# Side-chain substitutions in a nanobody against a fungal glutathione peroxidase

The site considered here, on a glutathione peroxidase from Agaricomycetes, poses a problem of mixed chemistry. Two aromatic rings, a proline and small nonpolar side chains lie among lysines, an arginine and an aspartate, spread over helices and loops. A binder must cover the nonpolar surface without stranding the nearby charges away from water or a partner.

Target sequence: MAAKDLVESAIQENKVTVFSKSFCPYCKAAKSLFATNFPDVKLTVYELDQRDDGGDIQSYLAEKTGQRTVPNIFINQKHIGGNDSVQALHKKGELATLVA

Starting nanobody (VHH) sequence: QVQLVETGGGLVQPGGSLRLSCAASGFTLEDYDMGWARQVPGKGLEWVSYILKTGFIFYQDSVKGRFTISRDNAKSTVYLQMNSLKPEDTAVYYCATPTPNSDTPVGMDSWGQGTQVTVSS

The two are predicted to dock like this:
């Protein structure tokens, strides 16, 4: 499956999609935010460091969004950004609205 | 210009304790996320602990409950208190800055020179 098809299907089919690397503290922080504050919201996570096509996925995400860094987070088919973005939305109460 | 220098390593018996220090210069420590990684003989680099400027702290499962990361921004120093040391903790320990650019080794940049910790009878 080409990286483009995988990414677009994941975003289309899931409410919250997180492109992640397992060793990354910013990915851990973002996942913890959702687990703690929105435990009933399904988080679909792709650990790019644990996939043979992880580099291709990361390159496609950079082309699609302008963001090469992880976490790379999508909610309701919209590109949200990284950990700083979801933390900021949560502080404003806006993340609750997005995942509702 | 960023410089990290680790100290505090040494030889210790199983069950013992060591406190590692990471002296930081060339940047304002409180504005940065920091971490520790270790180079284990025969296994390679692995992350140990992170302390983010936002207050998040993370530990590798194998050290959780035994190691404590902290920082003193006024002294520009990050610490790793290592208690109940085991032979498998033997490694060269590095202080480094985690980065969202995950193409670097274990997602970290600005590595220090490292300090040897040896846990042996």
């Amino acid at each position: 499956m080409a990286a483009k098809d995988l990414v677009e299907s994941a975003i289309q089919e899931n409410k919250v999609t997180v492109f992640s690397k397992s060793f990354c503290p910013y990915c851990k922080a973002a996942k913890s935010l959702f687990a703690t504050n929105f435990p009933d919201v399904k988080l679909t996570v792709y650990e790019l460091d644990q996939r043979d096509d992880g580099g291709d996925i990361q390159s496609y995400l950079a082309e699609k969004t302008g963001q090469r860094t992880v976490p790379n987070i999508f909610i309701n088919q919209k590109h949200i950004g990284g950990n700083d973005s979801v933390q900021a939305l949560h502080k404003k109460g806006e993340l609750a609205t997005l995942v509702a | 210009q960023v410089q990290l220098v680790e100290t505090g390593g040494g030889l210790v018996q199983p069950g013992g304790s060591l406190r590692l220090s990471c002296a930081a210069s060339g940047f304002t420590l409180e504005d940065y996320d920091m971490g520790w990684a270790r180079q284990v003989p025969g296994k390679g680099l692995e992350w140990v602990s992170y302390i983010l400027k936002t207050g998040f702290i993370f530990y590798q499962d194998s050290v959780k409950g035994r190691f404590t990361i902290s920082r003193d921004n006024a002294k520009s120093t990050v610490y790793l208190q290592m208690n109940s040391l085991k032979p498998e903790d033997t490694a060269v320990y590095y202080c480094a800055t985690p980065t969202p650019n995950s193409d670097t080794p274990v997602g970290m940049d600005s590595w220090g020179q490292g300090t040897q910790v040896t846990v042996s009878s």

Residues are numbered sequentially along each chain, not by an antibody scheme. All structures and binding effects come from computation, not from experiment. Each trial makes substitutions in the binder and is compared with the current lead, initially the starting nanobody.

## Trial 1: Y50L

Y50, in CDR2, hydrogen-bonds to the backbone of target F23 and rests against target P25. Y50L in the binder is expected to lower affinity for the target. The variant has no reliably modelled binding mode. Leucine lacks both the hydroxyl and the flat ring, and this trial cannot tell which loss matters.

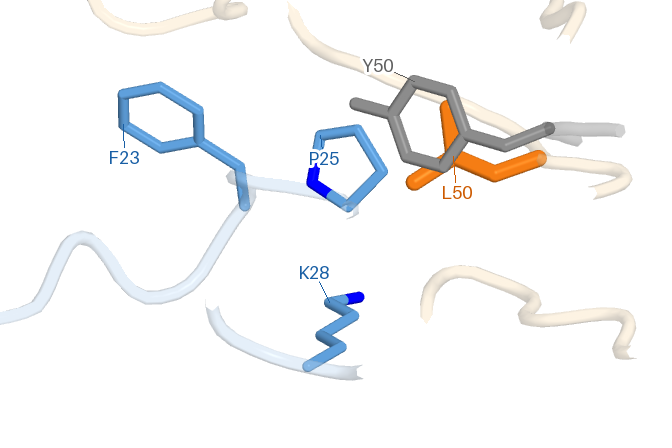
Y50L beside target F23, P25 and K28, with the old side chain gray, the new one orange and target residues blue. Here and below, any dashes link polar atoms that lie close in one sampled model; only those that persist from model to model count as bonds in the text.

## Trial 2: G107F

G107, in CDR3, only grazes target F23. The G107F variant's predicted engagement with the target fades sharply, and no dependable arrangement of the complex emerges. The loop may need glycine's backbone freedom, or there may be no room for a ring.

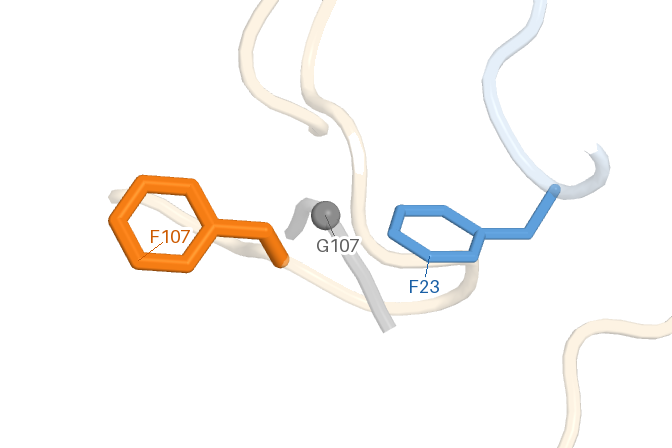
G107F near target F23, overlaid on the earlier design's pose.

## Trial 3: L52Q and N101S

L52, in CDR2, lies against target P25 and Y26, while N101, in CDR3, brushes target T69. When L52Q and N101S are introduced into the current lead, predicted binding is greatly weakened. The variant cannot be placed with confidence. A polar amide facing two rings is a plausible cause, although N101S may contribute.

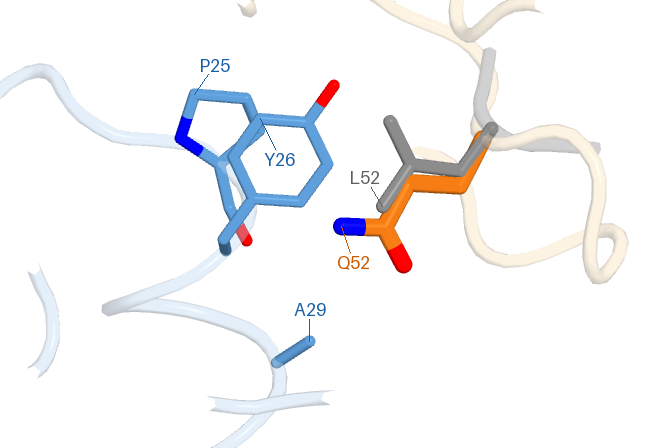
L52Q near target P25, Y26 and A29, overlaid on the earlier design's pose.

## Trial 4: L52Y and P100H

L52 covers target P25 and Y26, and P100, in CDR3, sits against target Y26 and T69. The computed effect of L52Y with P100H is strongly unfavorable for binding, leaving the docking uncertain. Two bulkier rings may crowd target Y26, but their effects are not separable.

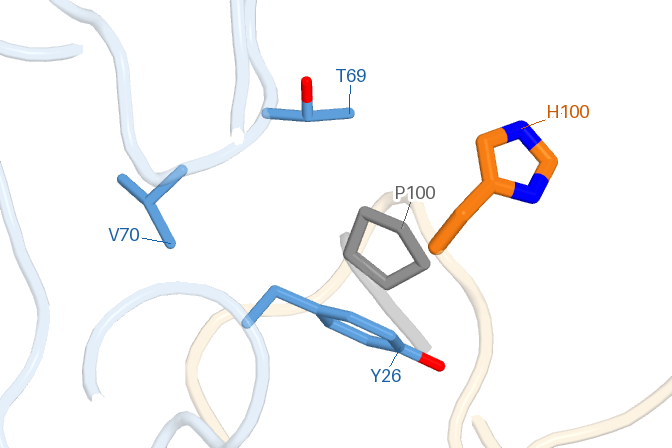
P100H near target Y26, T69 and V70, overlaid on the earlier design's pose.

## Trial 5: P100R

P100R alone replaces the proline that touches target Y26 and T69. Applied to the current lead, it is predicted to favor binding. R100 keeps the contact with target Y26, gives up T69 and forms a salt bridge with target D84. Binder Y50 also gains packing against target F23.

Arginine seems suited to this position because its long stem can lie along a ring while its charged tip reaches a carboxylate. P100R is carried forward.

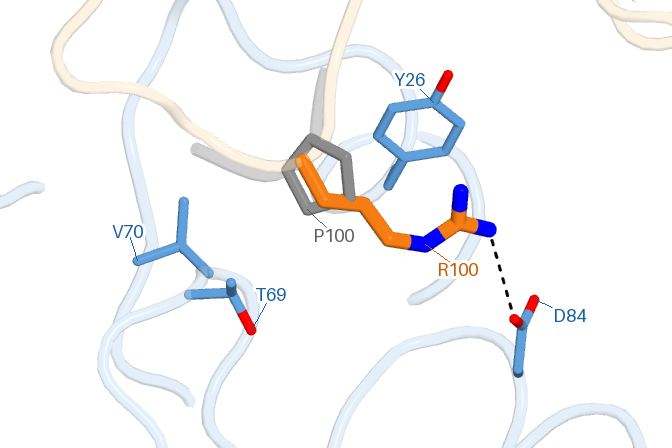
P100R with target Y26, T69, V70 and D84.

## Trial 6: F56A and V106F

F56, in CDR2, rests on target A29, and V106, in CDR3, makes marginal contact with target F23. F56A with V106F is expected to lower affinity substantially. No convincing complex is obtained. Alanine probably leaves part of the target helix uncovered, though the added bulk at position 106 could share the blame.

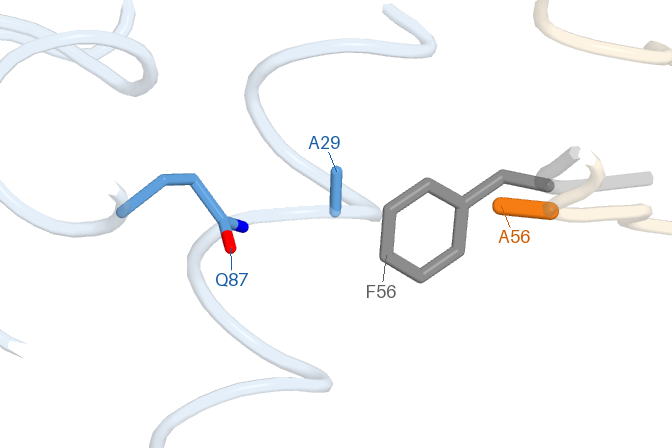
F56A with target A29 and Q87.

## Trial 7: L52Y and S102I

L52 contacts target P25 and Y26. S102, in CDR3, hydrogen-bonds to target K21 and lies against both K21 and F23. With L52Y and S102I, modelled engagement with the target falls steeply, and the binder's placement becomes unreliable. Isoleucine cannot make the serine's side-chain hydrogen bond. However, L52Y has now appeared in two unfavorable pairs and may be responsible.

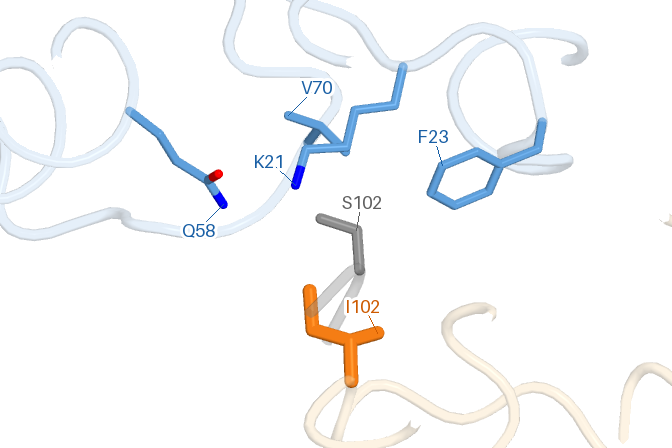
S102I near target K21, F23, Q58 and V70, overlaid on the earlier design's pose.

## Trial 8: D33R and F58I

D33, in CDR1, both hydrogen-bonds to and lies against target Y26. F58, in CDR2, spans target P25, K28 and A29. When D33R and F58I are introduced, predicted binding is severely weakened, with no well-defined binding mode. The pair replaces a short hydrogen-bond acceptor with a long cation and removes a broad ring, and either change could suffice.

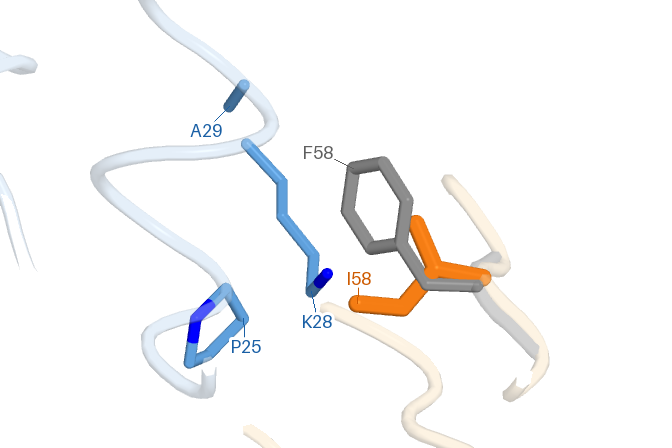
F58I near target P25, K28 and A29, overlaid on the earlier design's pose.

## Trial 9: D103Y

D103, in CDR3, forms salt bridges with target K21 and R68. The predicted effect of D103Y is highly unfavorable for binding, and the model no longer settles on a trustworthy complex. A neutral, bulky tyrosine cannot balance two positive charges, which suggests that the carboxylate anchors this part of the loop.

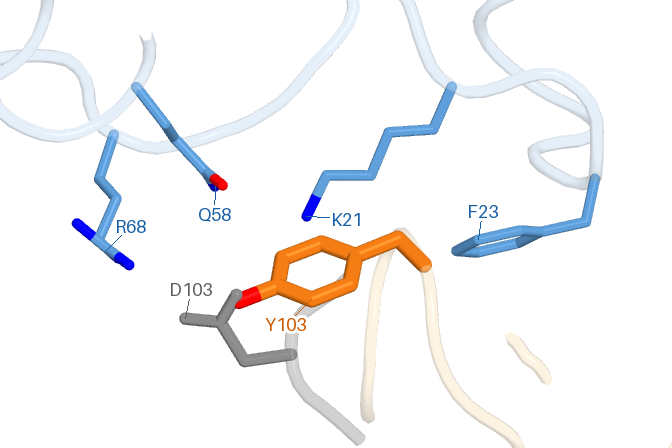
D103Y near target K21, F23, Q58 and R68, overlaid on the earlier design's pose.

## Trial 10: Y50L and P98V

Y50 bonds to the backbone of target F23 and packs against F23 and P25. P98, in CDR3, touches target P25 and hydrogen-bonds through its backbone to target Y26. Applied to the current lead, Y50L with P98V is predicted to disfavor binding strongly. The docking is again unresolved. Because Y50L is already unfavorable alone, little can be inferred about valine at position 98.

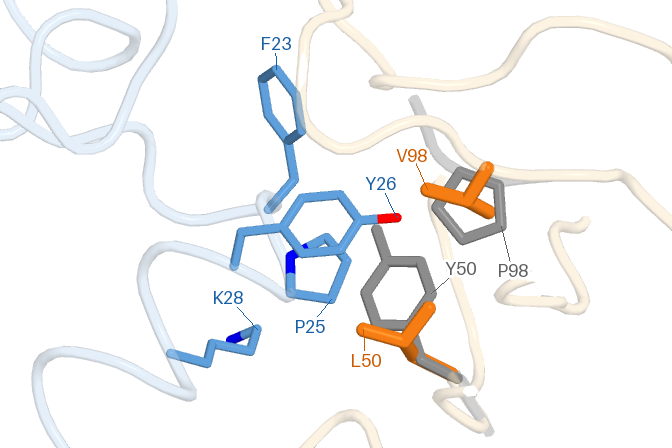
Y50L and P98V near target F23, P25, Y26 and K28, overlaid on the earlier design's pose.

## Trial 11: Y50G and F56L

Y50 meets target F23 and P25, and F56 meets target A29. Y50G with F56L is expected to reduce affinity markedly. The variant finds no credible position on the target. Removing two aromatic rings probably hollows out the CDR2 face, although neither loss is isolated.

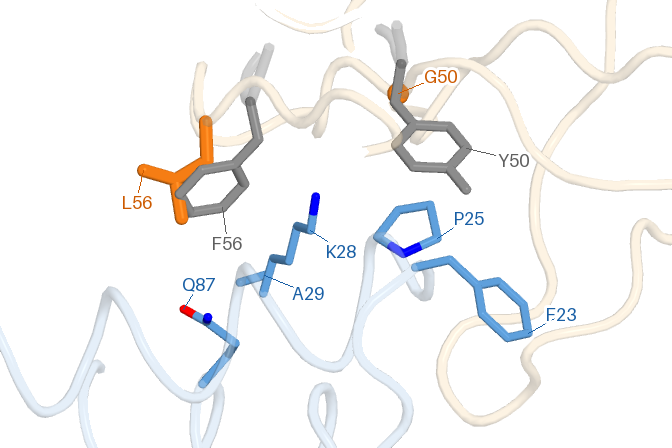
Y50G and F56L with target F23, P25, K28, A29 and Q87.

## Trial 12: Y50F and V106T

Y50 holds its hydrogen bond to the backbone of target F23 and packs against F23 and P25, while V106 scarcely reaches target F23. With Y50F and V106T, predicted engagement with the target intensifies. F50 lies against target P25, K28 and A29, and T106 makes no persistent contact.

Neighboring binder residues also shift. Framework W47 moves from target F23 to P25, F56 gains target L33, and F58 gains target S32, while L52 and F58 both leave target P25. Losing the hydroxyl may free the ring to settle further along the helix, but a contribution from V106T cannot be excluded. Both substitutions are carried forward.

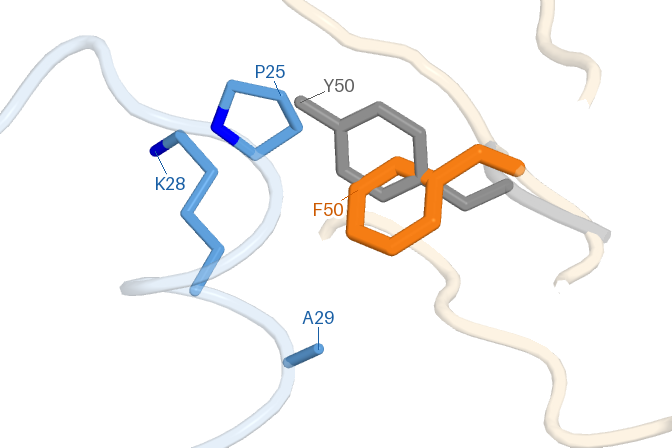
Y50F with target P25, K28 and A29, the old binder overlaid on the new pose.

## Trial 13: F50Y and S102I

F50 covers target P25, K28 and A29. S102 now hydrogen-bonds through its backbone to target K21 and also bonds to the backbone of target V70. When F50Y and S102I are introduced, computed binding is much weakened, and no pose can be trusted. Both pairs containing S102I fare poorly, consistent with a need for a small polar side chain, though it is never tested alone.

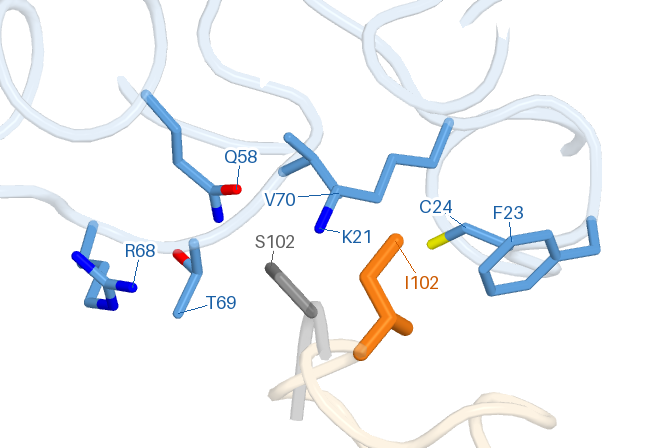
S102I among target K21, F23, R68, T69 and V70.

## Trial 14: P98L and N101D

P98 lies against target P25 and Y26, whereas N101 has no lasting target contact. The predicted effect of P98L with N101D is favorable for binding. L98 touches the same two target residues, and D101 remains free of stable contacts, so the contacts do not explain the gain. Leucine might fit the rings more closely, or aspartate might complement the nearby positive charge. Both substitutions are carried forward.

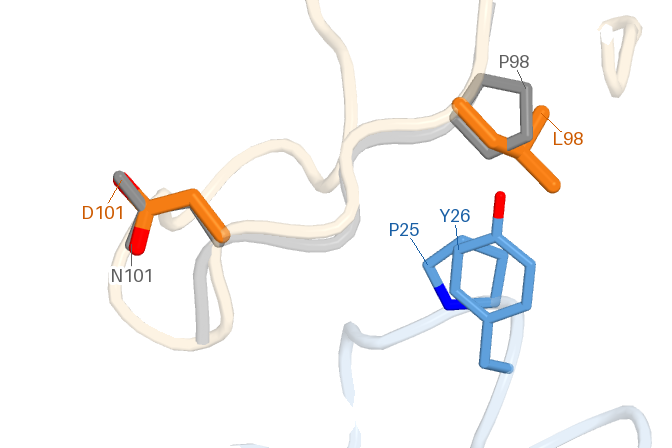
P98L and N101D with target P25 and Y26.

## Trial 15: F50Y and R100P

F50 rests on target P25, K28 and A29, while R100 lies along target Y26 and pairs with target D84. Applied to the current lead, F50Y with R100P is predicted to disfavor binding heavily. The complex is too uncertain to describe. Proline cannot form the salt bridge, and the restored hydroxyl may disturb packing on the helix.

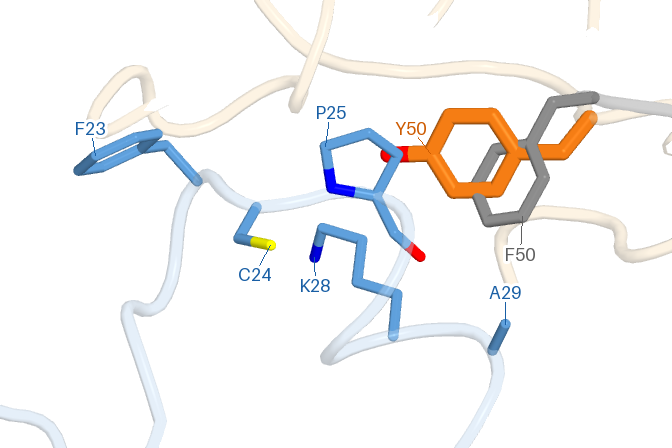
F50Y near target F23, P25, K28 and A29, overlaid on the earlier design's pose.

## Trial 16: R100P

R100P alone removes the arginine that contacts target Y26 and D84. It is expected to lower affinity by a large margin. P100 still touches target Y26, but the bridge to target D84 disappears, as does the one between binder D103 and target K21. Arginine thus appears to supply a charge pair and to permit a loop shape that supports another.

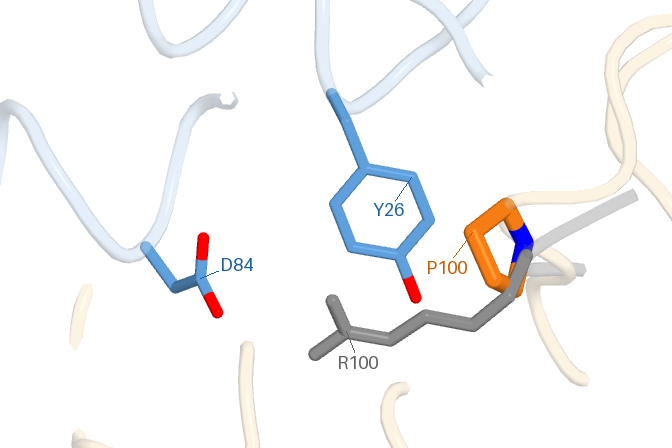
R100P with target Y26 and D84.

## Trial 17: F50Y and T106F

F50 packs against target P25, K28 and A29, and T106 at most skims target F23. With F50Y and T106F, predicted engagement with the target fades. Y50 regains its hydrogen bond to the backbone of target F23 and touches F23, P25 and K28, while F106 also packs against target F23.

Binder L52, F58 and S102 gain contacts with target Y26, A29 and K21, respectively. However, binder W47, F56 and F58 lose target P25, L33 and S32, respectively. This partly reverses the shift in trial 12, suggesting that coverage of the helix is worth more than added contact with target F23. Neither substitution is isolated.

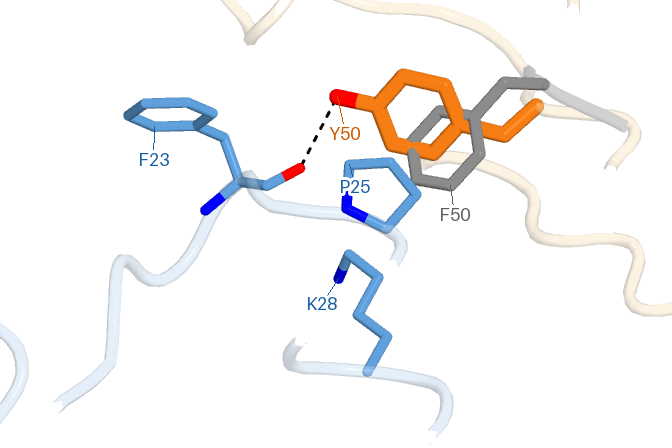
F50Y with target F23, P25 and K28, the old binder overlaid on the new pose.

## Trial 18: T99N

T99, in CDR3, makes only slight contact with target Y26. When T99N is introduced, predicted binding is greatly weakened. N99 touches target Y26 just as lightly, so the contacts offer no explanation. The branched threonine may help shape the loop between binder L98 and R100.

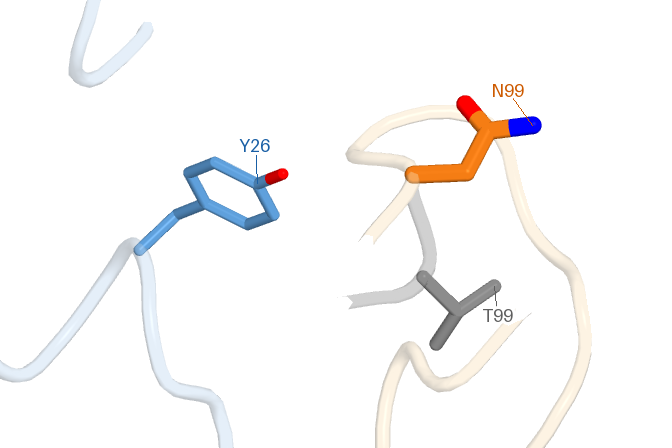
T99N beside target Y26.

## Final design and preferences of the site

The best design overall is that of trial 14, carrying Y50F, P98L, P100R, N101D and V106T. It is predicted to bind far better than the starting nanobody, and its modelled interface is of moderate confidence.

Final sequence: QVQLVETGGGLVQPGGSLRLSCAASGFTLEDYDMGWARQVPGKGLEWVSFILKTGFIFYQDSVKGRFTISRDNAKSTVYLQMNSLKPEDTAVYYCATLTRDSDTPTGMDSWGQGTQVTVSS

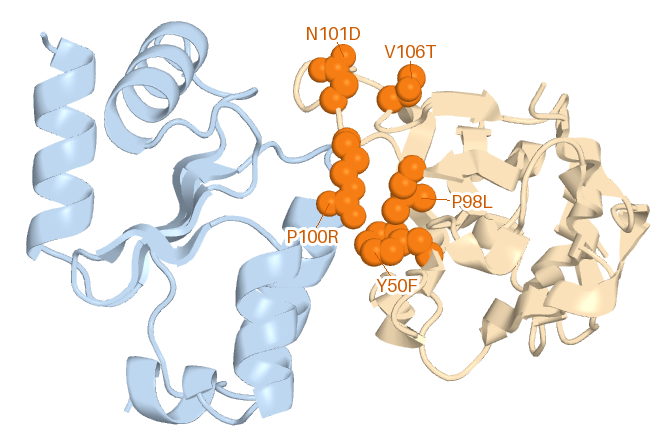
The final complex, with the target pale blue, the binder pale orange and side chains that differ from the start as orange spheres.

The predictions favor an aromatic face against the target helix running from P25 to L33, supplied by binder W47, F50, F56 and F58. At position 50, phenylalanine is preferred to tyrosine in the combinations tried, even at the cost of a hydrogen bond. Target Y26 is best served by a hydrogen-bond acceptor at binder position 33 and nonpolar contact from L98 and the stem of R100.

The best-isolated preferences concern charge in CDR3: arginine at position 100 for target D84, and aspartate at position 103 for target K21 and R68. Between them, the small polar S102 bonds to the target's loops.

The predictions argue against removing those charges or trading the CDR2 rings for smaller side chains. They also discourage glutamine or tyrosine at position 52 and isoleucine at position 102, though that evidence comes only from paired substitutions. Light contact does not make a position free to change, and the predictions favor keeping both T99 and G107.